Minibinder variants against a DUF3575 domain-containing protein

A tyrosine stands out at this site on the DUF3575 domain-containing protein from Cytophagales. It sits where a largely hydrophobic run of strands meets polar loops, offering a ring for packing and a hydroxyl for hydrogen bonding. The binder is a helical miniprotein of 87 residues. All structures and binding effects here are computed, and only experiments could confirm them.

Target sequence: MKHALAFLCLCLSFSALAQPIKRVSPFTARNSVYVEALGSGLVYSINYERLLGLKEELAYGIRAGTAYLGGRSGSLVLIGELFALIGEDNLHADFGIGLTSTTPLTGEDNNQRFKSTYALVPRIGYRYQKPTGGLMARIGFTPLIPLGQTDFSNRFNPWVGLSIGHSF

Starting binder sequence: DDHDAKEFAFVFNLFVTAMTAVIKYLLTQVPPDSEEGRELRQEMEDFLEELRRARADGPDPGRLLALVLTFVVIMGKVFEFLRRRAQ

Co-folded model of the target and the binder:
């Protein structure tokens, strides 16, 4: 897992850096809903985004997402992210930084039930999104950086996210 | 417009490549020593063939949606399989 995932993350990073930076077109469809495989939601998530504005060739916005993991012994995943887009057509460089919480909802040990854990999730990649709306898709390098524990040997976990949805 | 089509094609092919790489890696992590493992490996192999066909047939938004949803289902099955074996 680590070597192939690391190689994929490296390839995606080089591809993102190799693309020319262009100014962002004005957006008229500022809302998006999408499903993300892997990424900030760990395995999957259902997400809503809103573009808040455009400043100096950069569009910025917020994302909220959620997932339920693990069936009968499941956990609630919540995602918050600030993101920015660069690019004038339908293909944009896509950057974000977010926080993902995971909260066990069931468990055999009552002291662990509802004890949330958190990860910082930076993101770099690309998205296809027409400013006027329609199909949207995102792909990115989304390392998971656990917060709160003192074991630094597991602080950086390479990860990747793929999203597809609709902007309106 | 040819430019818009090229932009979508870039993203489409990037998704197919990424999903292919992840599935190939996960095949090295799911051993064929149980019936559940063998069935899951077959599902992953079938999906790799689906990805191959999708690249050959060319970019398509509906197909991309279907592929990503199938990928999510497979990811869930694989992670659950690995979680159970770790116990």
């Amino acid at each position: 897992m680590k070597h192939a995932l690391a190689f994929l993350c490296l390839c995606l990073s080089f591809s993102a850096l190799a693309q020319p930076i262009k100014r962002v077109s004005p957006f008229t469809a500022r809302n998006s809903v999408y499903v993300e495989a892997l990424g900030s939601g760990l395995v999957y998530s259902i997400n809503y985004e809103r573009l808040l504005g455009l400043k100096e060739e950069l569009a910025y916005g917020i994302r909220a997402g959620t997932a339920y993991l693990g069936g009968r012994s499941g956990s609630l995943v919540l995602i918050g992210e600030l993101f920015a887009l660069i690019g004038e057509d339908n293909l944009h460089a896509d950057f974000g930084i977010g926080l993902t919480s995971t909260t066990p909802l069931t468990g055999e040990d009552n002291n662990q039930r509802f004890k949330s854990t958190y990860a910082l999730v930076p993101r770099i990649g690309y998205r296809y999104q027409k400013p006027t709306g329609g199909l949207m898709a995102r792909i990115g390098f989304t390392p998971l950086i656990p917060l709160g524990q003192t074991d630094f040997s597991n602080r950086f976990n390479p990860w990747v996210g793929l999203s597809i949805g609709h902007s309106f | 417009d040819d430019h818009d089509a090229k932009e979508f094609a870039f993203v489409f092919n990037l998704f197919v490549t990424a999903m292919t790489a992840v599935i190939k890696y996960l095949l090295t992590q799911v051993p064929p020593d149980s019936e559940e493992g063998r069935e899951l490996r077959q599902e992953m192999e079938d999906f790799l063939e689906e990805l191959r066909r999708a690249r050959a047939d060319g970019p398509d938004p509906g197909r991309l949606l279907a592929l990503v949803l199938t990928f999510v289902v497979i990811m869930g099955k694989v992670f659950e399989f690995l979680r159970r074996r770790a116990q």

The tyrosine is target Y128. In the starting model, helix 1 of the binder lays F8 and V11 against it, while binder D4 hydrogen bonds to it and forms a salt bridge with target K130. Binder helix 3 runs across target L135, I164, A37 and L38. Each variant is compared with the baseline, meaning the best design so far, and substitution positions always refer to the binder.

The first variant is F to D at position 10, in helix 1, where the phenylalanine rests against target L91 and Y126. Due to this substitution, the predicted interaction is undermined, and the starting design remains the baseline. The variant cannot be placed reliably on the target, so its contacts are unknown. A likely cause is that aspartate removes the ring and puts a charge beside largely nonpolar side chains.

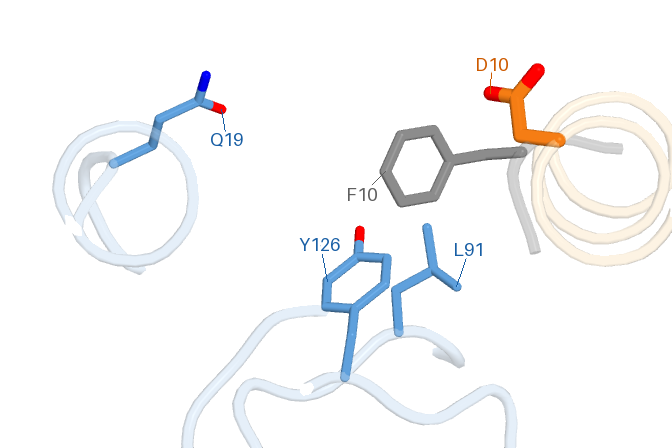
F to D at position 10 near target Q19, L91 and Y126, with the old side chain in gray, the new one in orange and target residues in blue. Dashes in these pictures mark polar contacts in a single prediction; the text goes by what most predictions agree on, which may be fewer bonds.

V to I at position 72 alters a helix 3 residue that touches target A37. Carrying this substitution, the modelled complex appears far more stable than the baseline, and the variant takes its place. The isoleucine keeps target A37 and also reaches V35 on the same strand. Its extra carbon probably fills spare hydrophobic space while preserving the branched shape of valine.

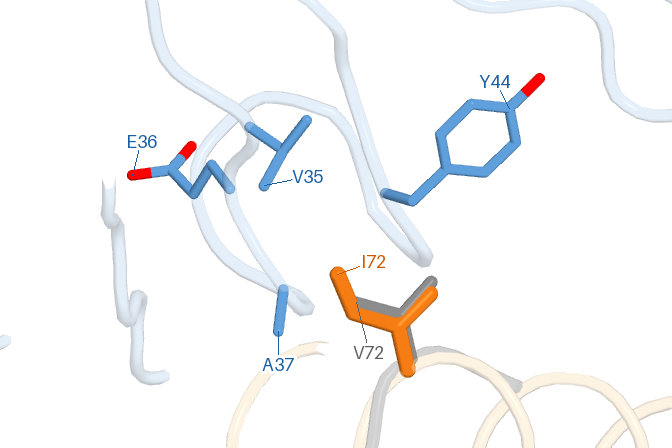
V to I at position 72, with target V35, E36, A37 and Y44.

Further along helix 3, F to Y at position 79 adds a hydroxyl to a ring that contacts target L38, V43 and W159. If it is introduced, binding is predicted to improve, so Y79 joins the baseline. Of those target partners the tyrosine retains only V43, and binder F71 loses a contact with target L162. A more polar ring may suit this spot beside the loops, but the contacts do not explain the gain.

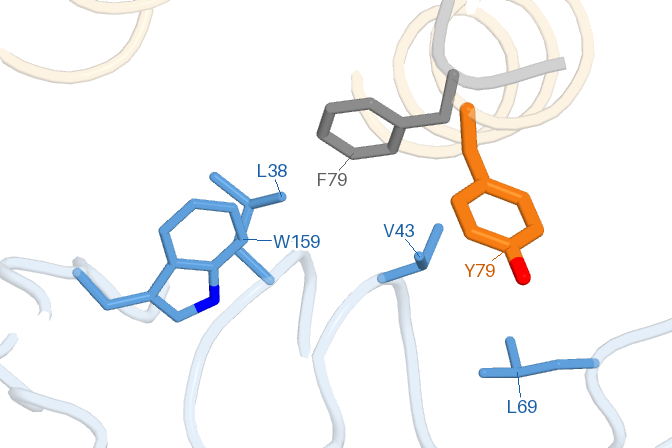
F to Y at position 79, with target L38, V43, L69 and W159.

E to F at position 7 replaces a helix 1 glutamate that hydrogen bonds to target N90 and to the backbone of N90 and L91. The glutamate also lies against target Y128 and near the like charge of D89. The computed call is binding greatly weakened relative to the baseline, and E7 stays. No dependable bound arrangement emerges. Phenylalanine cannot make those hydrogen bonds, which seem to be worth more than any relief from charge repulsion.

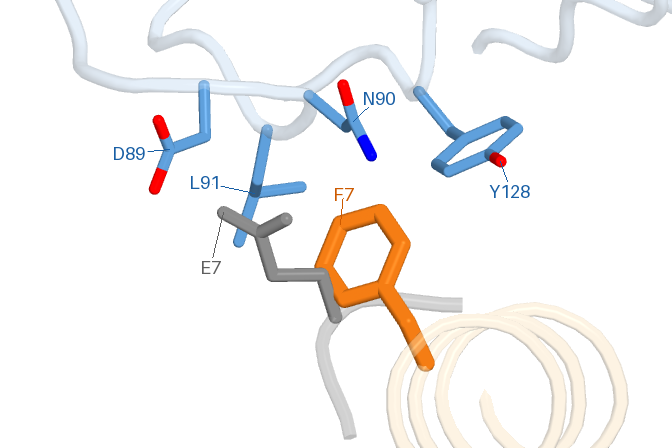
E to F at position 7, with target D89, N90, L91 and Y128.

F to M at position 15 changes a helix 1 residue that spreads over target A137, R138, I139, L162 and S163. Due to this substitution, the modelled interaction is strongly reinforced, and M15 is carried forward. The methionine itself touches only target I139 and L162, but binder V11 now meets target A137, and binder M19 and F71 meet target L162. A slimmer, flexible side chain plausibly lets its neighbours settle against the strands, so a residue can touch less and still serve the interface better.

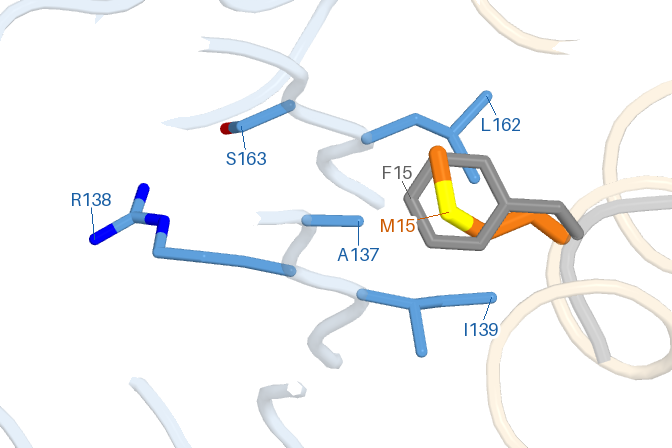
F to M at position 15, with target A137, R138, I139, L162 and S163.

The next variant combines E to H at position 7, P to I at position 61 and L to E at position 64. Binder E7 hydrogen bonds to target N90 and L91, while in helix 3 P61 touches target L135 and L64 touches target I164. Carrying all three, the complex is predicted to be much less stable than the baseline, and none is kept. The model gives no trustworthy placement. Disrupted hydrogen bonds and a charge beside target I164 are both plausible causes, but their effects cannot be separated.

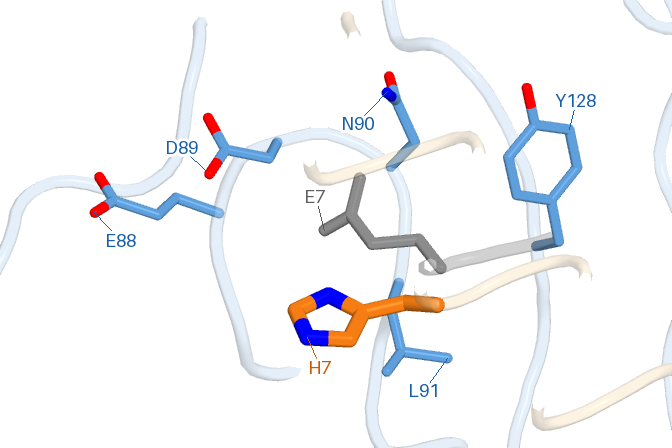
E to H at position 7, overlaid on the earlier design's pose, with target E88, D89, N90, L91 and Y128.

R to A at position 84 shortens a helix 3 residue that has no consistent partner on the target. If it is introduced, binding is expected to stay about the same, and the baseline keeps R84. The alanine makes no lasting contact either, which suggests that this position lies outside the interface.

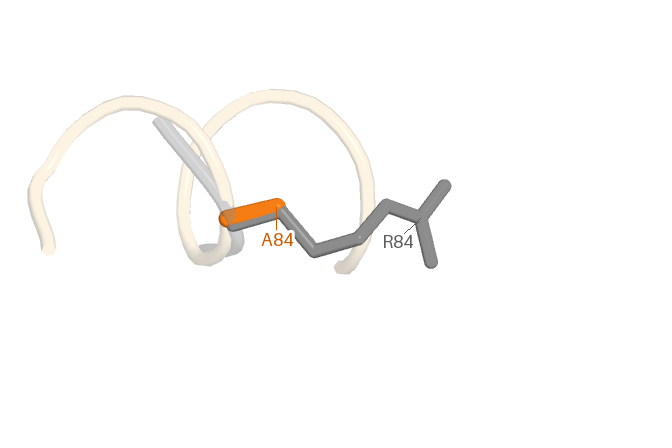
R to A at position 84, with no target residue near enough to be drawn.

F to L at position 10 puts an aliphatic side chain in place of the ring that lies on target L91 and Y126. The prediction here is weaker binding than the baseline, so F10 is retained. Leucine holds on to target L91 but loses Y126. Taken with the aspartate variant, this suggests that hydrophobicity alone is not enough and that the ring's reach or aromatic character matters.

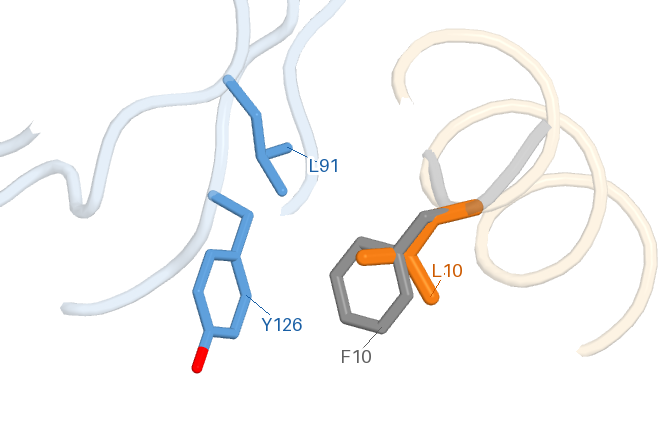
F to L at position 10, with target L91 and Y126.

M to R at position 15 replaces the methionine nestled against target I139 and L162. Due to this substitution, the computed interaction is severely undermined, and M15 remains. The binder finds no well-defined position on the target. Arginine is also long and flexible, but burying its charge among hydrophobic strand residues is probably costly.

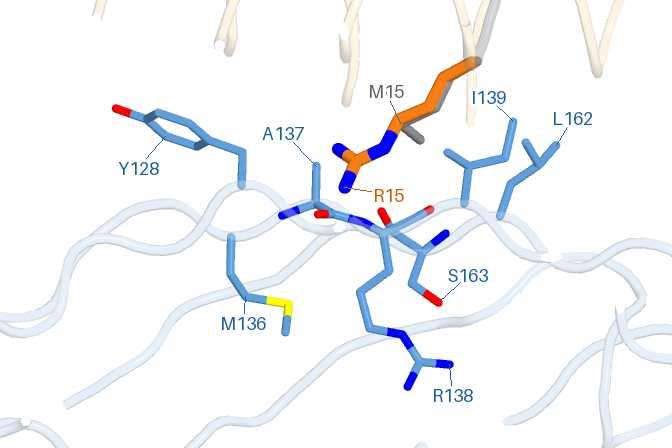
M to R at position 15, overlaid on the earlier design's pose, with target residues including A137, R138, I139 and L162.

V to L at position 22 enlarges a helix 1 residue in contact with target L38. Carrying it, the modelled complex appears less stable than the baseline, which keeps V22. Although larger, leucine only grazes target L38 and V160. The compact shape of valine may simply fit better against this loop.

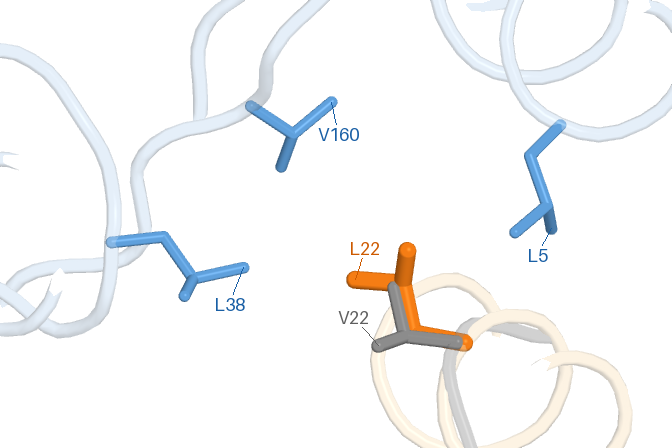
V to L at position 22, with the old binder overlaid on the new pose beside target L5, L38 and V160.

V to M at position 11 lengthens a helix 1 side chain that sits on target Y128 and A137. If it is introduced, predicted binding stays about the same, and V11 is kept. The methionine adds target L91, Y126, R138 and I139 to those partners, while binder D4 stops packing against target Y128 and binder I72 loses target Y44. The local gains may be offset by these losses elsewhere.

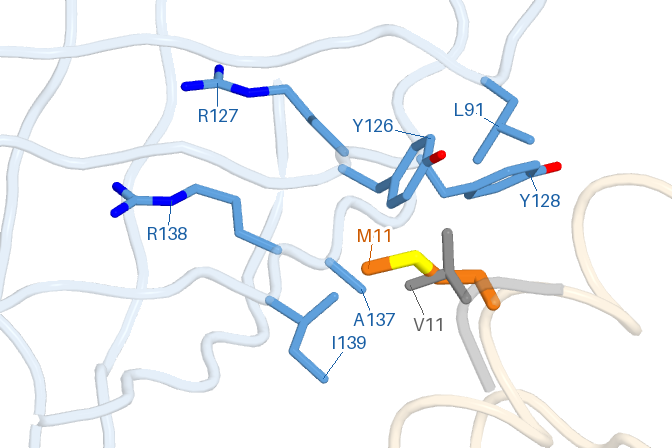
V to M at position 11, with target L91, Y126, R127, Y128, A137, R138 and I139.

Another variant makes three substitutions in helix 1: H to Y at position 3, M to V at position 19 and V to I at position 22. Binder H3 hydrogen bonds to target D89, M19 touches target L162, and V22 touches target L38. Computed binding comes out much weaker than the baseline, and the set is dropped. Binder Y3 keeps the hydrogen bond and leans on target D89, and V19 still meets target L162. However, binder I22 only brushes target L38 and V160, and binder I72 loses target V35. The loosening at position 22 echoes the leucine variant, though no single substitution can be blamed.

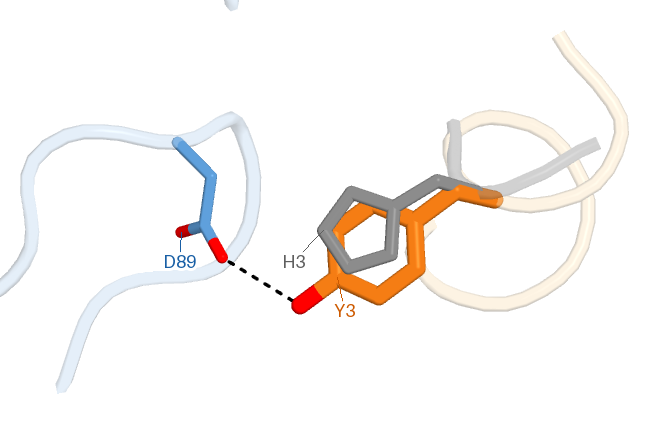
H to Y at position 3, with target D89.

L to Q at position 64 swaps the leucine on target I164 for a polar residue of similar size. Due to this substitution, the predicted interaction is heavily undermined, so L64 stays. Glutamine still touches target I164, but over in helix 1, binder D4 loses its hydrogen bond and packing with target Y128, and binder E7 loses its bond to the backbone of target L91. An amide probably suits this hydrophobic spot poorly and may shift how the whole binder sits.

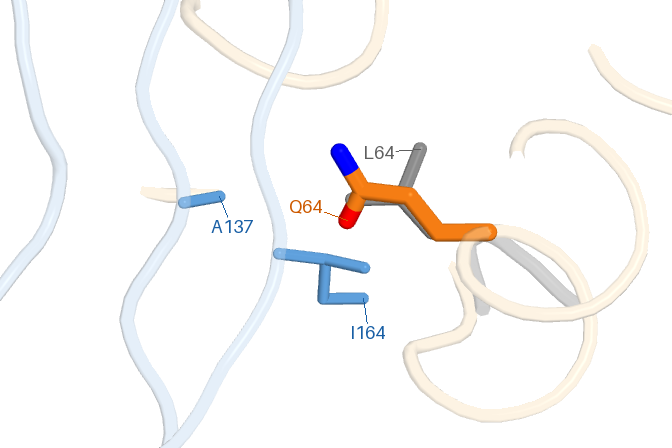
L to Q at position 64, with target A137 and I164.

L to M at position 14 changes a helix 1 residue resting on target I139. Carrying it, the modelled complex appears about as stable as the baseline, which retains L14. Methionine keeps target I139 and extends to Y126. Either hydrophobic side chain seems adequate, and the added contact brings no evident benefit.

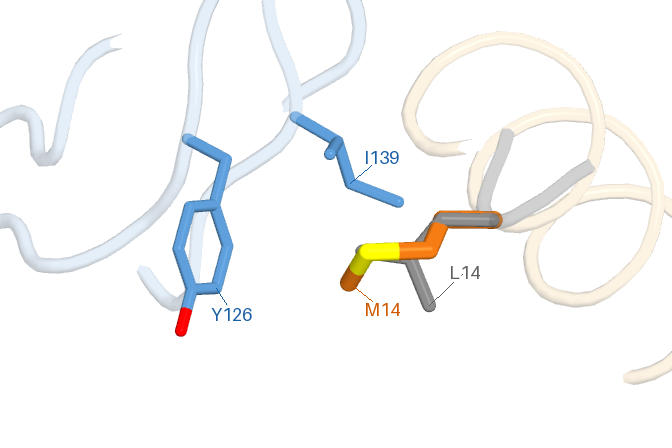
L to M at position 14, with target Y126 and I139.

F to I at position 10, L to F at position 64 and G to V at position 76 come together in one variant. Binder F10 lies on target L91 and Y126, L64 on target I164, and G76, in helix 3, just skims target V43. If all three are introduced, binding is expected to weaken sharply, and the baseline stands. Binder I10 keeps only target L91, F64 touches target A137 and I164, and V76 meets target Y44. Binder D4 also loses its packing with target Y128, and E7 its bond to the target L91 backbone. Losing target Y126 recalls leucine at position 10, and added bulk on helix 3 may displace the binder, but the share of each is unknown.

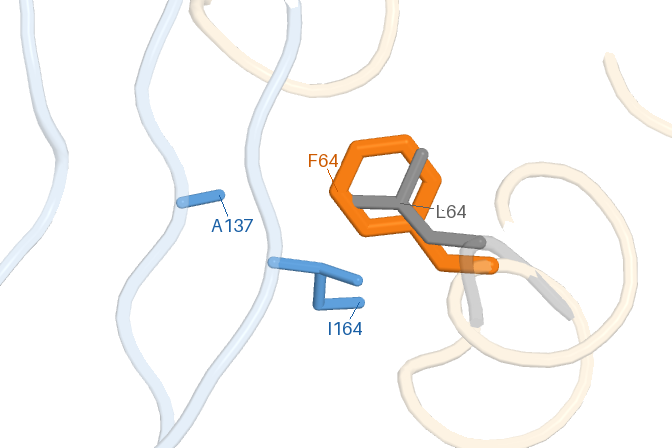
L to F at position 64, with target A137 and I164.

A further variant joins D to W at position 4, V to E at position 11 and L to V at position 64. Binder D4 makes polar links to target N90, Y128 and K130, V11 touches target Y128 and A137, and L64 touches target I164. The predicted result is far weaker binding than the baseline, and none of the three is adopted. There is no reliable complex to inspect. The missing salt bridge, a charge facing the strands and a shorter side chain at position 64 could each contribute.

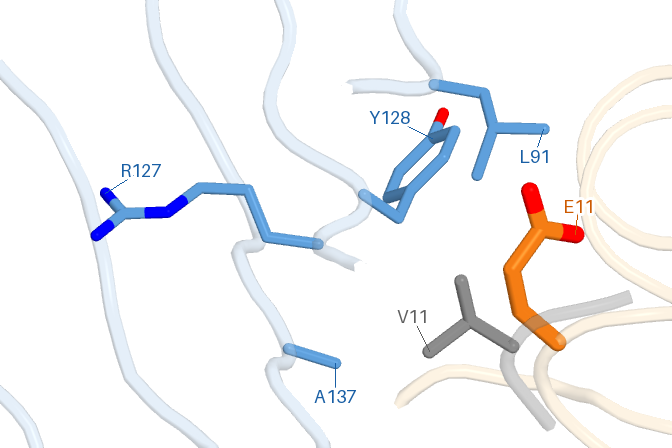
V to E at position 11, overlaid on the earlier design's pose, with target L91, R127, Y128 and A137.

L to Y at position 26, in helix 1, is combined with F to L at position 71 and R to Q at position 83, in helix 3. In the baseline, L26 has no persistent target contact, F71 touches target A37, L38 and L162, and R83 only just reaches target S73. Due to these substitutions, the modelled interaction is reinforced, and the variant becomes the baseline. Binder Y26 lies against target F156 and hydrogen bonds to the backbone of N157, binder L71 keeps only target A37, and binder Q83 meets target F152. Binder M75 and Y79 both gain target F156, and Y79 also gains target F152, while binder I72 loses target V35. Engaging these aromatic loop residues likely explains the improvement, though the credit belongs to the set as a whole.

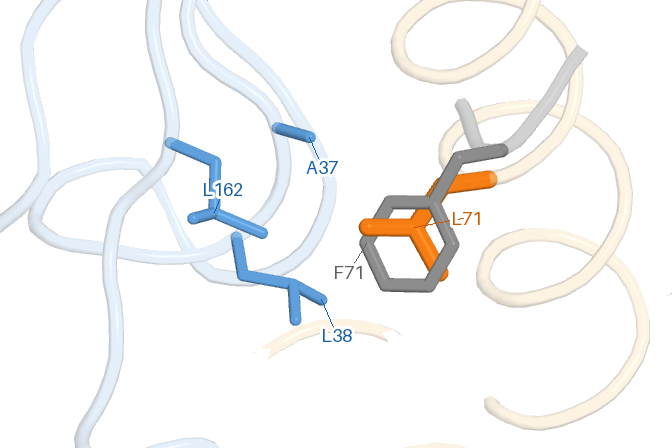
F to L at position 71, with target A37, L38 and L162.

This variant is the best overall, differing from the start by M15, Y26, L71, I72, Y79 and Q83. It is predicted to bind far better than the starting design, and its interface is modelled with confidence.

Final binder sequence: DDHDAKEFAFVFNLMVTAMTAVIKYYLTQVPPDSEEGRELRQEMEDFLEELRRARADGPDPGRLLALVLTLIVIMGKVYEFLQRRAQ

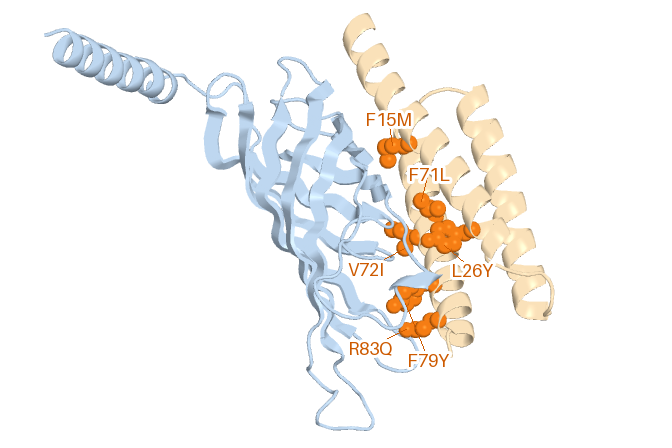
The whole final complex, with the target in pale blue, the binder in pale orange and side chains that differ from the start as orange spheres.

At the polar edge formed by target N90, Y128 and K130, the predictions favor a binder that keeps its acidic hydrogen-bonding residues, with direct support for E7 and less direct support for D4. Over the strands they favor hydrophobic side chains of fitting shape: phenylalanine at position 10 for target L91 and Y126, methionine at 15 for target I139 and L162, leucine at 64 for target I164, and isoleucine at 72 by target A37. Toward the loops they favor valine at 22 and tyrosine at 79, along with the combination of binder Y26, L71 and Q83, which brings target F152, F156 and N157 into the interface.

Methionine at binder position 11 or 14 and alanine at 84 make little predicted difference, and more contacts do not by themselves mean better computed binding. The predictions argue against charged or polar side chains at positions 10, 15 and 64, against giving up the ring at 10 or the hydrogen bonds at 7, and against added bulk at 22.